The chemical problem at this site is to cover exposed leucine and tryptophan side chains while accommodating the aspartates beside them, which are costly to bury without a polar partner. The target is a DUF6869 domain-containing protein from Xanthomonadales, possibly a single domain of it, and the binder is a 124-residue nanobody. Nothing here is measured: every structure and outcome is computed.

Target: MPLEPELIAAWADAYIRESAKDRDRTKTSDDWWAVADLMLPKTLDNAENAWQVIHAVLARKPSDRVISVLAAGPLEDLIAAFGPEFIDRIEQAAKQDPAFRHLLGGVWKRSTDAVWARIERARGAVW

Starting nanobody: QVQLVESGGGLVQPGGSLRLSCAASGFPLKNYVIAWFRQAPGKEREGVSWLLIAIGSATYVDSVKDRFTISRHNANNTVYLQMNMLKPEDTAIYYCAAQDLIAKDDSGEPFQYWGQGTQVTVSS

Backbone model:
Amino acid sequence: MPLEPELIAAWADAYIRESAKDRDRTKTSDDWWAVADLMLPKTLDNAENAWQVIHAVLARKPSDRVISVLAAGPLEDLIAAFGPEFIDRIEQAAKQDPAFRHLLGGVWKRSTDAVWARIERARGAVW
Amino acid sequence: QVQLVESGGGLVQPGGSLRLSCAASGFPLKNYVIAWFRQAPGKEREGVSWLLIAIGSATYVDSVKDRFTISRHNANNTVYLQMNMLKPEDTAIYYCAAQDLIAKDDSGEPFQYWGQGTQVTVSS
């Protein structure tokens, strides 16, 4: 079941705080849970939470550093683990949301060929 | 409003085990992250383990992974940190902390509530 919207929003805020850190200058990891809990989802419920948090982060229009981490981490992991279950939604989101379409440009191939072919057609510029 | 009370610290030999408890009072924890932090002398406070209550998800810093386990009993407001295979570098004051995911404040600090800390000393 998806989490309450307020909890998803708080998770997105924590994700942005932790992902924006310059690791050369900051050693604390107070919000590490927010990054770690989105990586390598094991269940469909985990994947659905990750999907909701990804969109909540995008809606906040975060910095390029956060966008880069979001694409290469949670979104890529979601596609790798649950690509077939999410590909229809990914295609639709890319059509409806230019920010999501842009985000897909940072994802590397770790899925099946069938899923990846659809990702390539849905994405915008590779960056 | 939220109060956190740690217990279970002490002196232990390398390879030993301790179990820390964090008794939380004041409200249901379902909208919280409960975490353990530690601070060794002369070092910055660091996060050790986190429990996202709403989904029961536990996370750990790499240095304690597979040695420490964070957990919670159903229906109570006590969170535990089981610490196994303790090393001298685990010596620190351990703090329980809580992040209210719903009731935001402007402090800029992610964790609003802190216990007073419990000393863990690992020495031969």

Numbering is sequential along each chain and follows no antibody scheme. Changes always refer to binder residues. Each variant is built on and compared with the incumbent, the best design so far.

In the starting model, CDR2 lies against target L3, W11, W32, W33, A36 and D37 and hydrogen-bonds to the backbone of target D30. CDR3 reaches target E6, L7, A10, D13, D30, D31 and W33. CDR1 and the framework touch target W33 and D30, respectively.

The first variant is L52→Y/L101→M/I102→L. In CDR2, L52 rests on target W11 and W33; in CDR3, L101 covers target L7, A10 and W33, and I102 meets target E6 and L7. Note: the set is expected to weaken the complex greatly. No reliable binding arrangement emerges. Disturbing three nonpolar contacts together may spoil the fit, but no single change can be blamed.

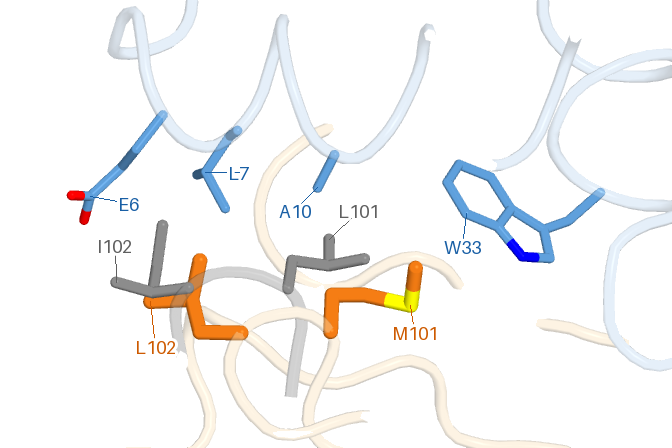
L101→M/I102→L beside target E6, L7, A10 and W33, with old side chains gray, new ones orange and target residues blue. The close-ups each come from a single predicted structure, whose polar contacts are dashed; the discussion ignores those that don't recur across predictions.

I102→L/D105→P/E109→S alters CDR3. I102 touches target E6 and L7, D105 has no lasting contact, and E109 sits near the similarly charged target D30. Against the incumbent, the prediction is better. L102 keeps both contacts, P105 makes none, and S109 hydrogen-bonds to D30. Binder N31 gains target L7, while binder Q99 and P110 lose target D31 and binder W50 loses its packing on D30. Relief of charge repulsion is a plausible cause, though not isolated. All three changes carry forward.

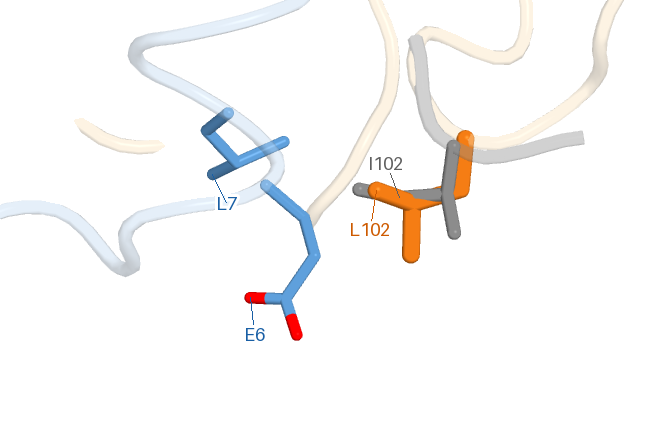
I102→L beside target E6 and L7.

T59→K/L102→A/F111→S replaces a CDR2 threonine lying on target A36 and D37, the leucine on target E6 and L7, and a CDR3 phenylalanine on target D30. Predicted affinity: greatly worsened. The model finds no dependable placement. Two changes strip away nonpolar surface, and the long lysine may fit poorly despite the nearby acid.

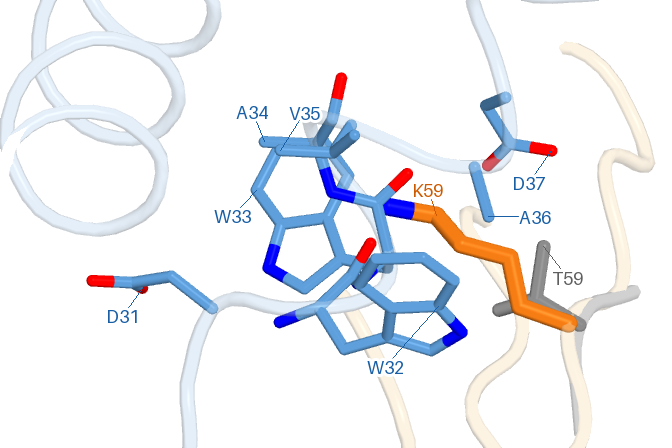
T59→K laid onto the incumbent's pose, with target D31 through D37.

A54→M changes a CDR2 alanine that only grazes target L3 and L7. This is expected to weaken the complex substantially. M54 does settle against L7, so the contacts do not explain the loss. The loop may need a small residue here.

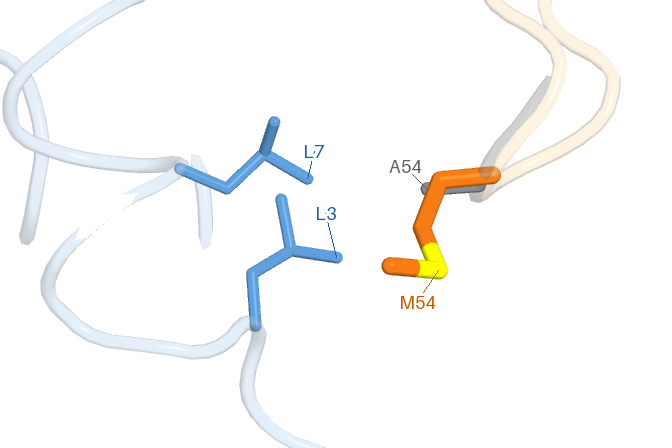
A54→M beside target L3 and L7.

Next is I55→V/S57→G/P110→I. In CDR2, I55 contacts target L3 and W11, and S57 hydrogen-bonds to target D37; in CDR3, P110 leans on target D30. The computed comparison comes out worse. V55 reaches only L3, G57 loses the hydrogen bond, and I110 stays on D30. Binder F37 also loses D30, and binder L101 loses target A10. The shorter CDR2 side chains probably give up useful interactions.

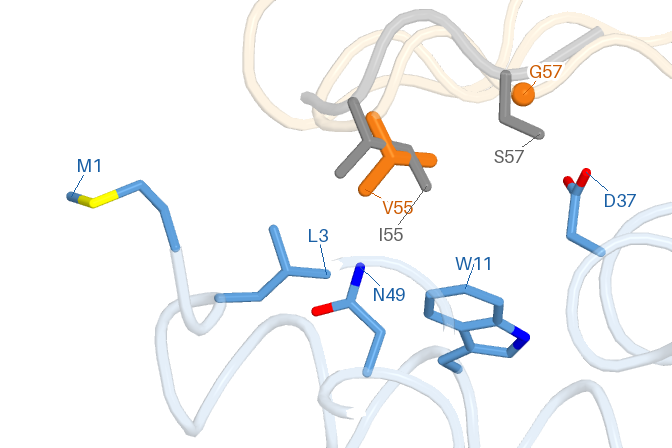
I55→V/S57→G with target M1, L3, W11, D37 and N49.

In L52→R/S57→K/A58→H/S109→T, the old leucine lies on target W11 and W33, the alanine brushes target D37, and the serines hydrogen-bond to target D37 and D30, respectively. Predicted affinity: worsened. Yet R52 keeps both tryptophans and forms a salt bridge with D37, K57 bonds to that residue's backbone, and binder T59 gains a hydrogen bond to it. T109 retains its bond, H58 has no stable partner, and binder L101 loses target A10. The new polar contacts may not repay the cost of taking two charges out of water.

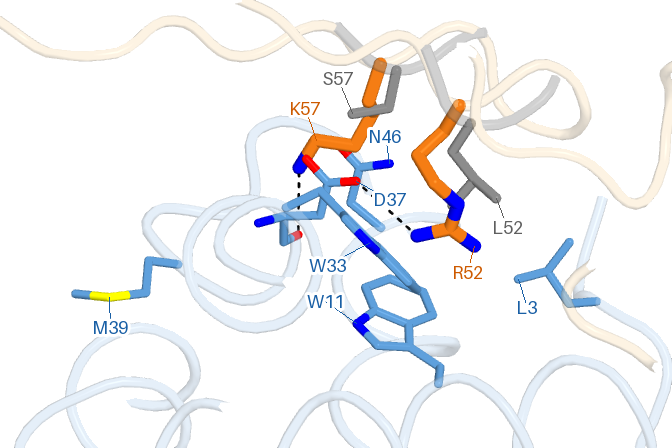
L52→R/S57→K with target L3, W11, W33, D37, M39 and N46.

A58→H/L101→G/S109→T repeats two changes, at the light touch on target D37 and the bond to target D30, and removes the side chain covering target L7, A10 and W33. Note: a much weaker complex is expected. No convincing pose results. Since H58 and T109 allowed one in the previous variant, losing the leucine is the likeliest cause.

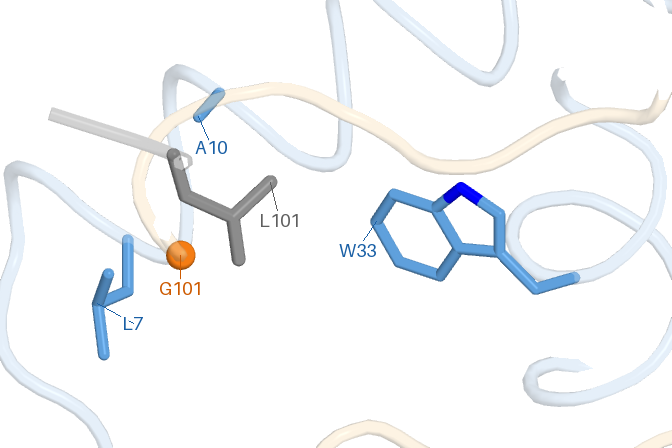
L101→G laid onto the incumbent's pose, with target L7, A10 and W33.

L52→W/A54→W/L101→P replaces both leucines that meet target W33, along with the alanine near target L3 and L7. Relative to the incumbent, it is predicted to be far worse, and the binder cannot be placed with confidence. Two indoles may crowd CDR2, while proline could distort CDR3.

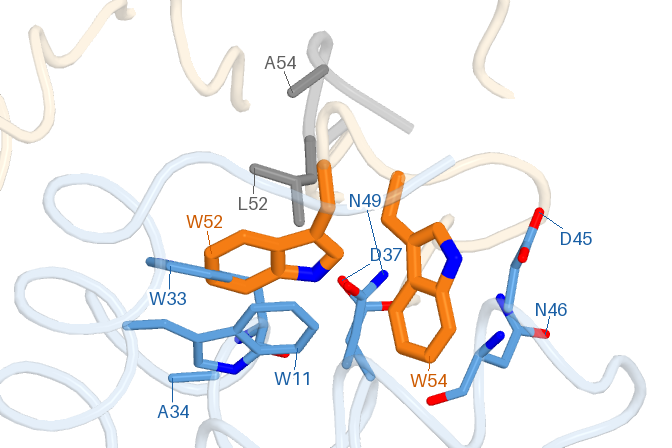
L52→W/A54→W laid onto the incumbent's pose, with target W11, W33, A34, D37, D45, N46 and N49.

W50→R changes the CDR2 tryptophan that lies against target W32 and W33 and hydrogen-bonds to the backbone of target D30. Predicted affinity: sharply worsened. This change alone leaves no trustworthy pose. Arginine can donate hydrogen bonds, but presumably cannot replace the broad, rigid ring against the two target tryptophans.

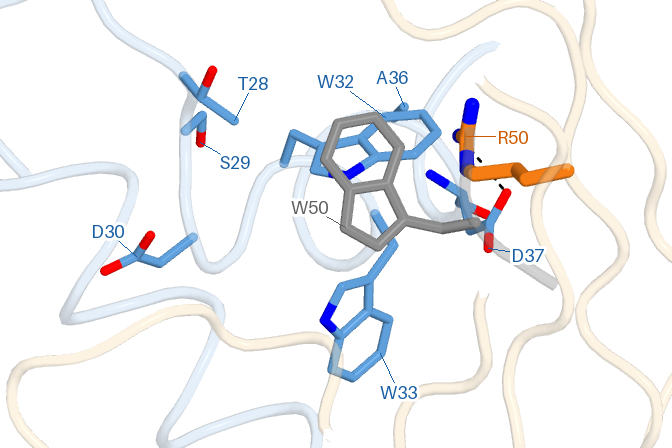
W50→R with target T28, S29, D30, W32, W33, A36 and D37.

L101→Y/S109→R/P110→E/F111→W alters the leucine on target L7, A10 and W33 and three residues contacting target D30. The set is expected to weaken the complex severely. Its geometry is unresolved. Glutamate would put negative charge back near D30, and the other three add bulk; either could contribute.

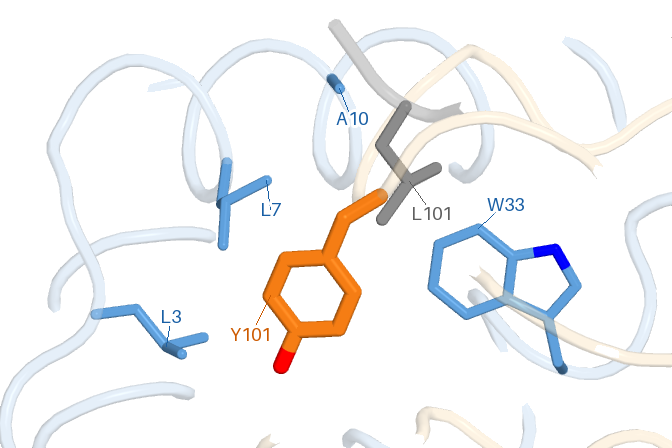
L101→Y laid onto the incumbent's pose, with target L3, L7, A10 and W33.

In Y32→S/A103→L/S107→G/F111→Y, the first position is in CDR1 and the rest are in CDR3. Only F111 has a persistent contact, with target D30. The computed comparison comes out better. Y111 keeps that packing and adds a hydrogen bond to the D30 backbone, while the other three still lack steady partners. Binder G47 and W50 pick up target S29, and binder F37 loses D30. The added hydroxyl is a reasonable explanation, though the other changes may help by shaping the loops. All four carry forward.

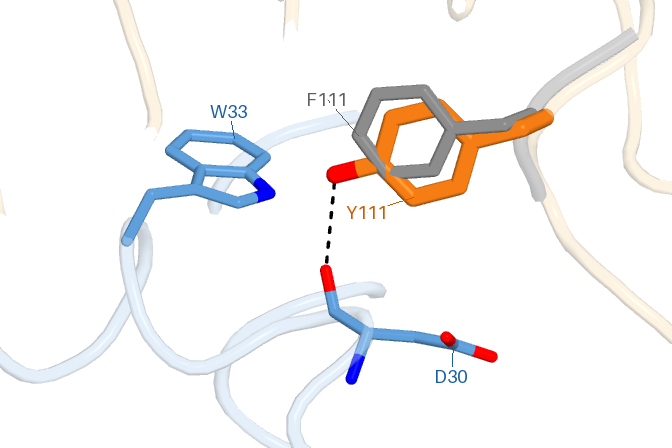
F111→Y beside target D30 and W33.

P110→K replaces the proline resting on target D30. Predicted affinity: worsened. K110 still touches D30 but also lies against target R17, bringing two positive charges together. The contacts with target S29 disappear, as does that of binder N31 with target L7. Repulsion probably contributes, perhaps along with lost loop rigidity.

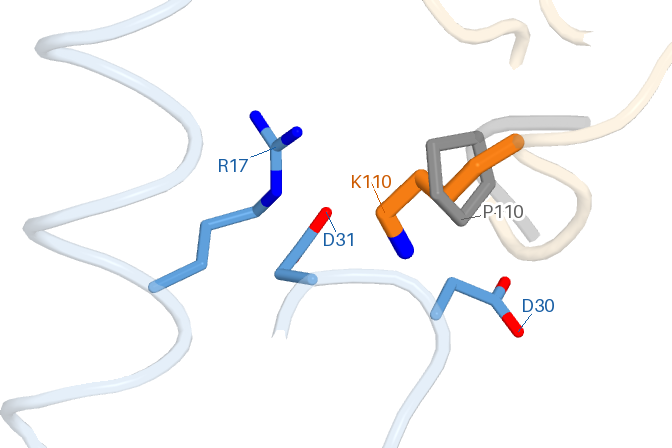
P110→K with target R17, D30 and D31.

The next variant is V33→D/W50→H/L52→D/S109→R. Binder V33, in CDR1, joins W50 and L52 on target W33; those two also reach target S29, D30, W32 and W11 between them. S109 now only skims target D30. Note: the complex is expected to be far weaker. No credible pose forms. Two carboxylates and a smaller ring probably suit this aromatic patch poorly, especially with target acids nearby.

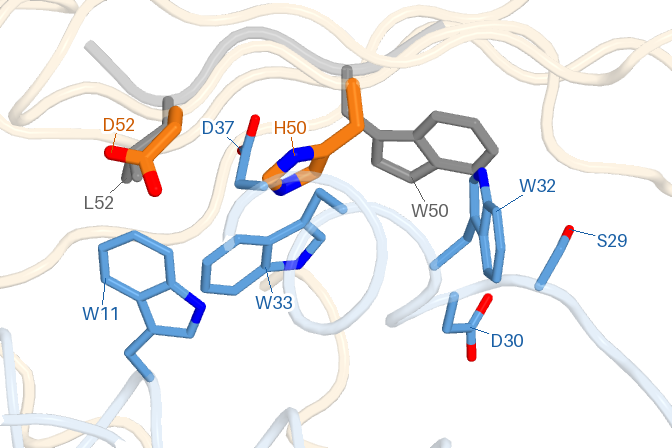
W50→H/L52→D laid onto the incumbent's pose, with target W11, S29, D30, W32, W33 and D37.

L52→F changes only the leucine against target W11 and W33. Versus the incumbent, the prediction is better. F52 keeps both partners, and binder I55 gains contact with target D37. A phenyl ring likely fills the space beside the indoles more fully without introducing a polar group. F52 carries forward.

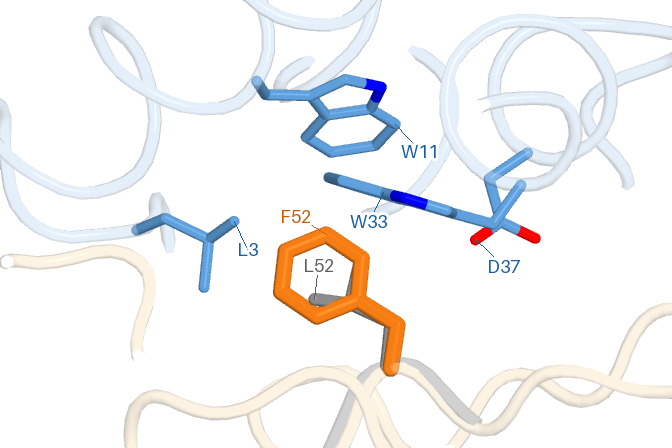
L52→F with target L3, W11, W33 and D37.

F52→Y/S57→I/T59→A/S109→L alters the ring on target W11 and W33, the hydrogen bond to target D37, the contact with target A36 and the faint touch on target D30. Predicted affinity: greatly worsened. The docking is too uncertain to assign contacts. Isoleucine cannot supply the serine's bond, and the tyrosine hydroxyl may lack room or a partner. Y52 also appeared in the first variant, but never alone.

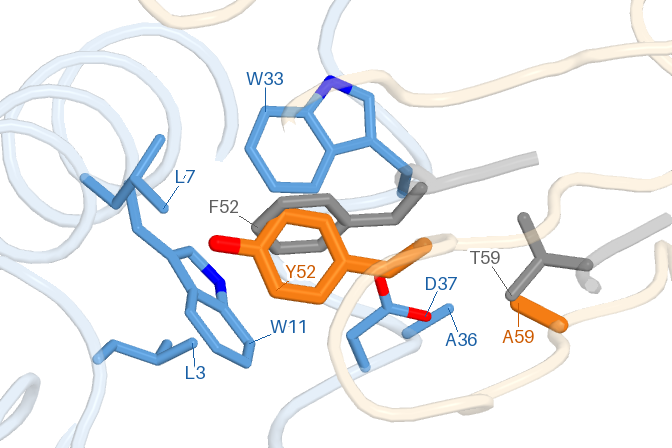
F52→Y/T59→A with target L3, L7, W11, W33, A36 and D37.

The best design overall is the L52→F variant, which differs from the start by Y32→S/L52→F/I102→L/A103→L/D105→P/S107→G/E109→S/F111→Y. It is predicted to bind far better than the starting nanobody, with a confidently modelled interface.

Final nanobody: QVQLVESGGGLVQPGGSLRLSCAASGFPLKNSVIAWFRQAPGKEREGVSWLFIAIGSATYVDSVKDRFTISRHNANNTVYLQMNMLKPEDTAIYYCAAQDLLLKPDGGSPYQYWGQGTQVTVSS

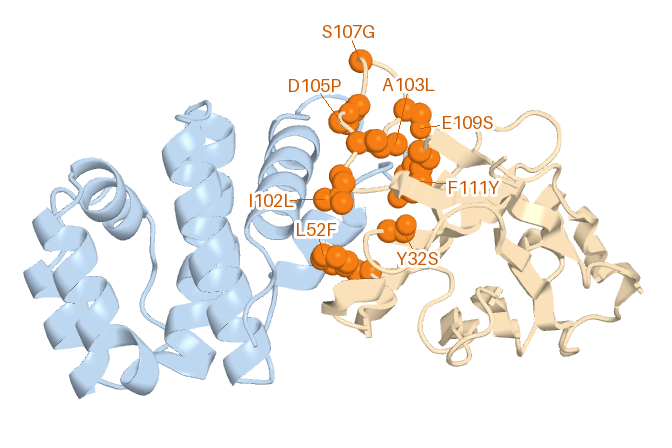
The whole final complex, with the target pale blue, the binder pale orange and side chains that differ from the start as orange spheres.

The predictions favor a close nonpolar fit around target W33, supplied by binder V33, W50, F52 and L101. Single changes support tryptophan over arginine at 50 and phenylalanine over leucine at 52. Binder I55 and L101 extend this cover over target L3, W11, L7 and A10, although the evidence for them comes from combined changes. At the acidic edges, the models prefer neutral hydrogen-bond donors: binder S57 for target D37, and binder W50 and Y111 for the backbone of target D30, with P110 packed alongside. They argue against bulk at binder 54 and lysine at 110, near target R17. Less directly, they also disfavor negative charge near target D30, charged side chains on the tryptophan patch, and shrinking the residues that cover it.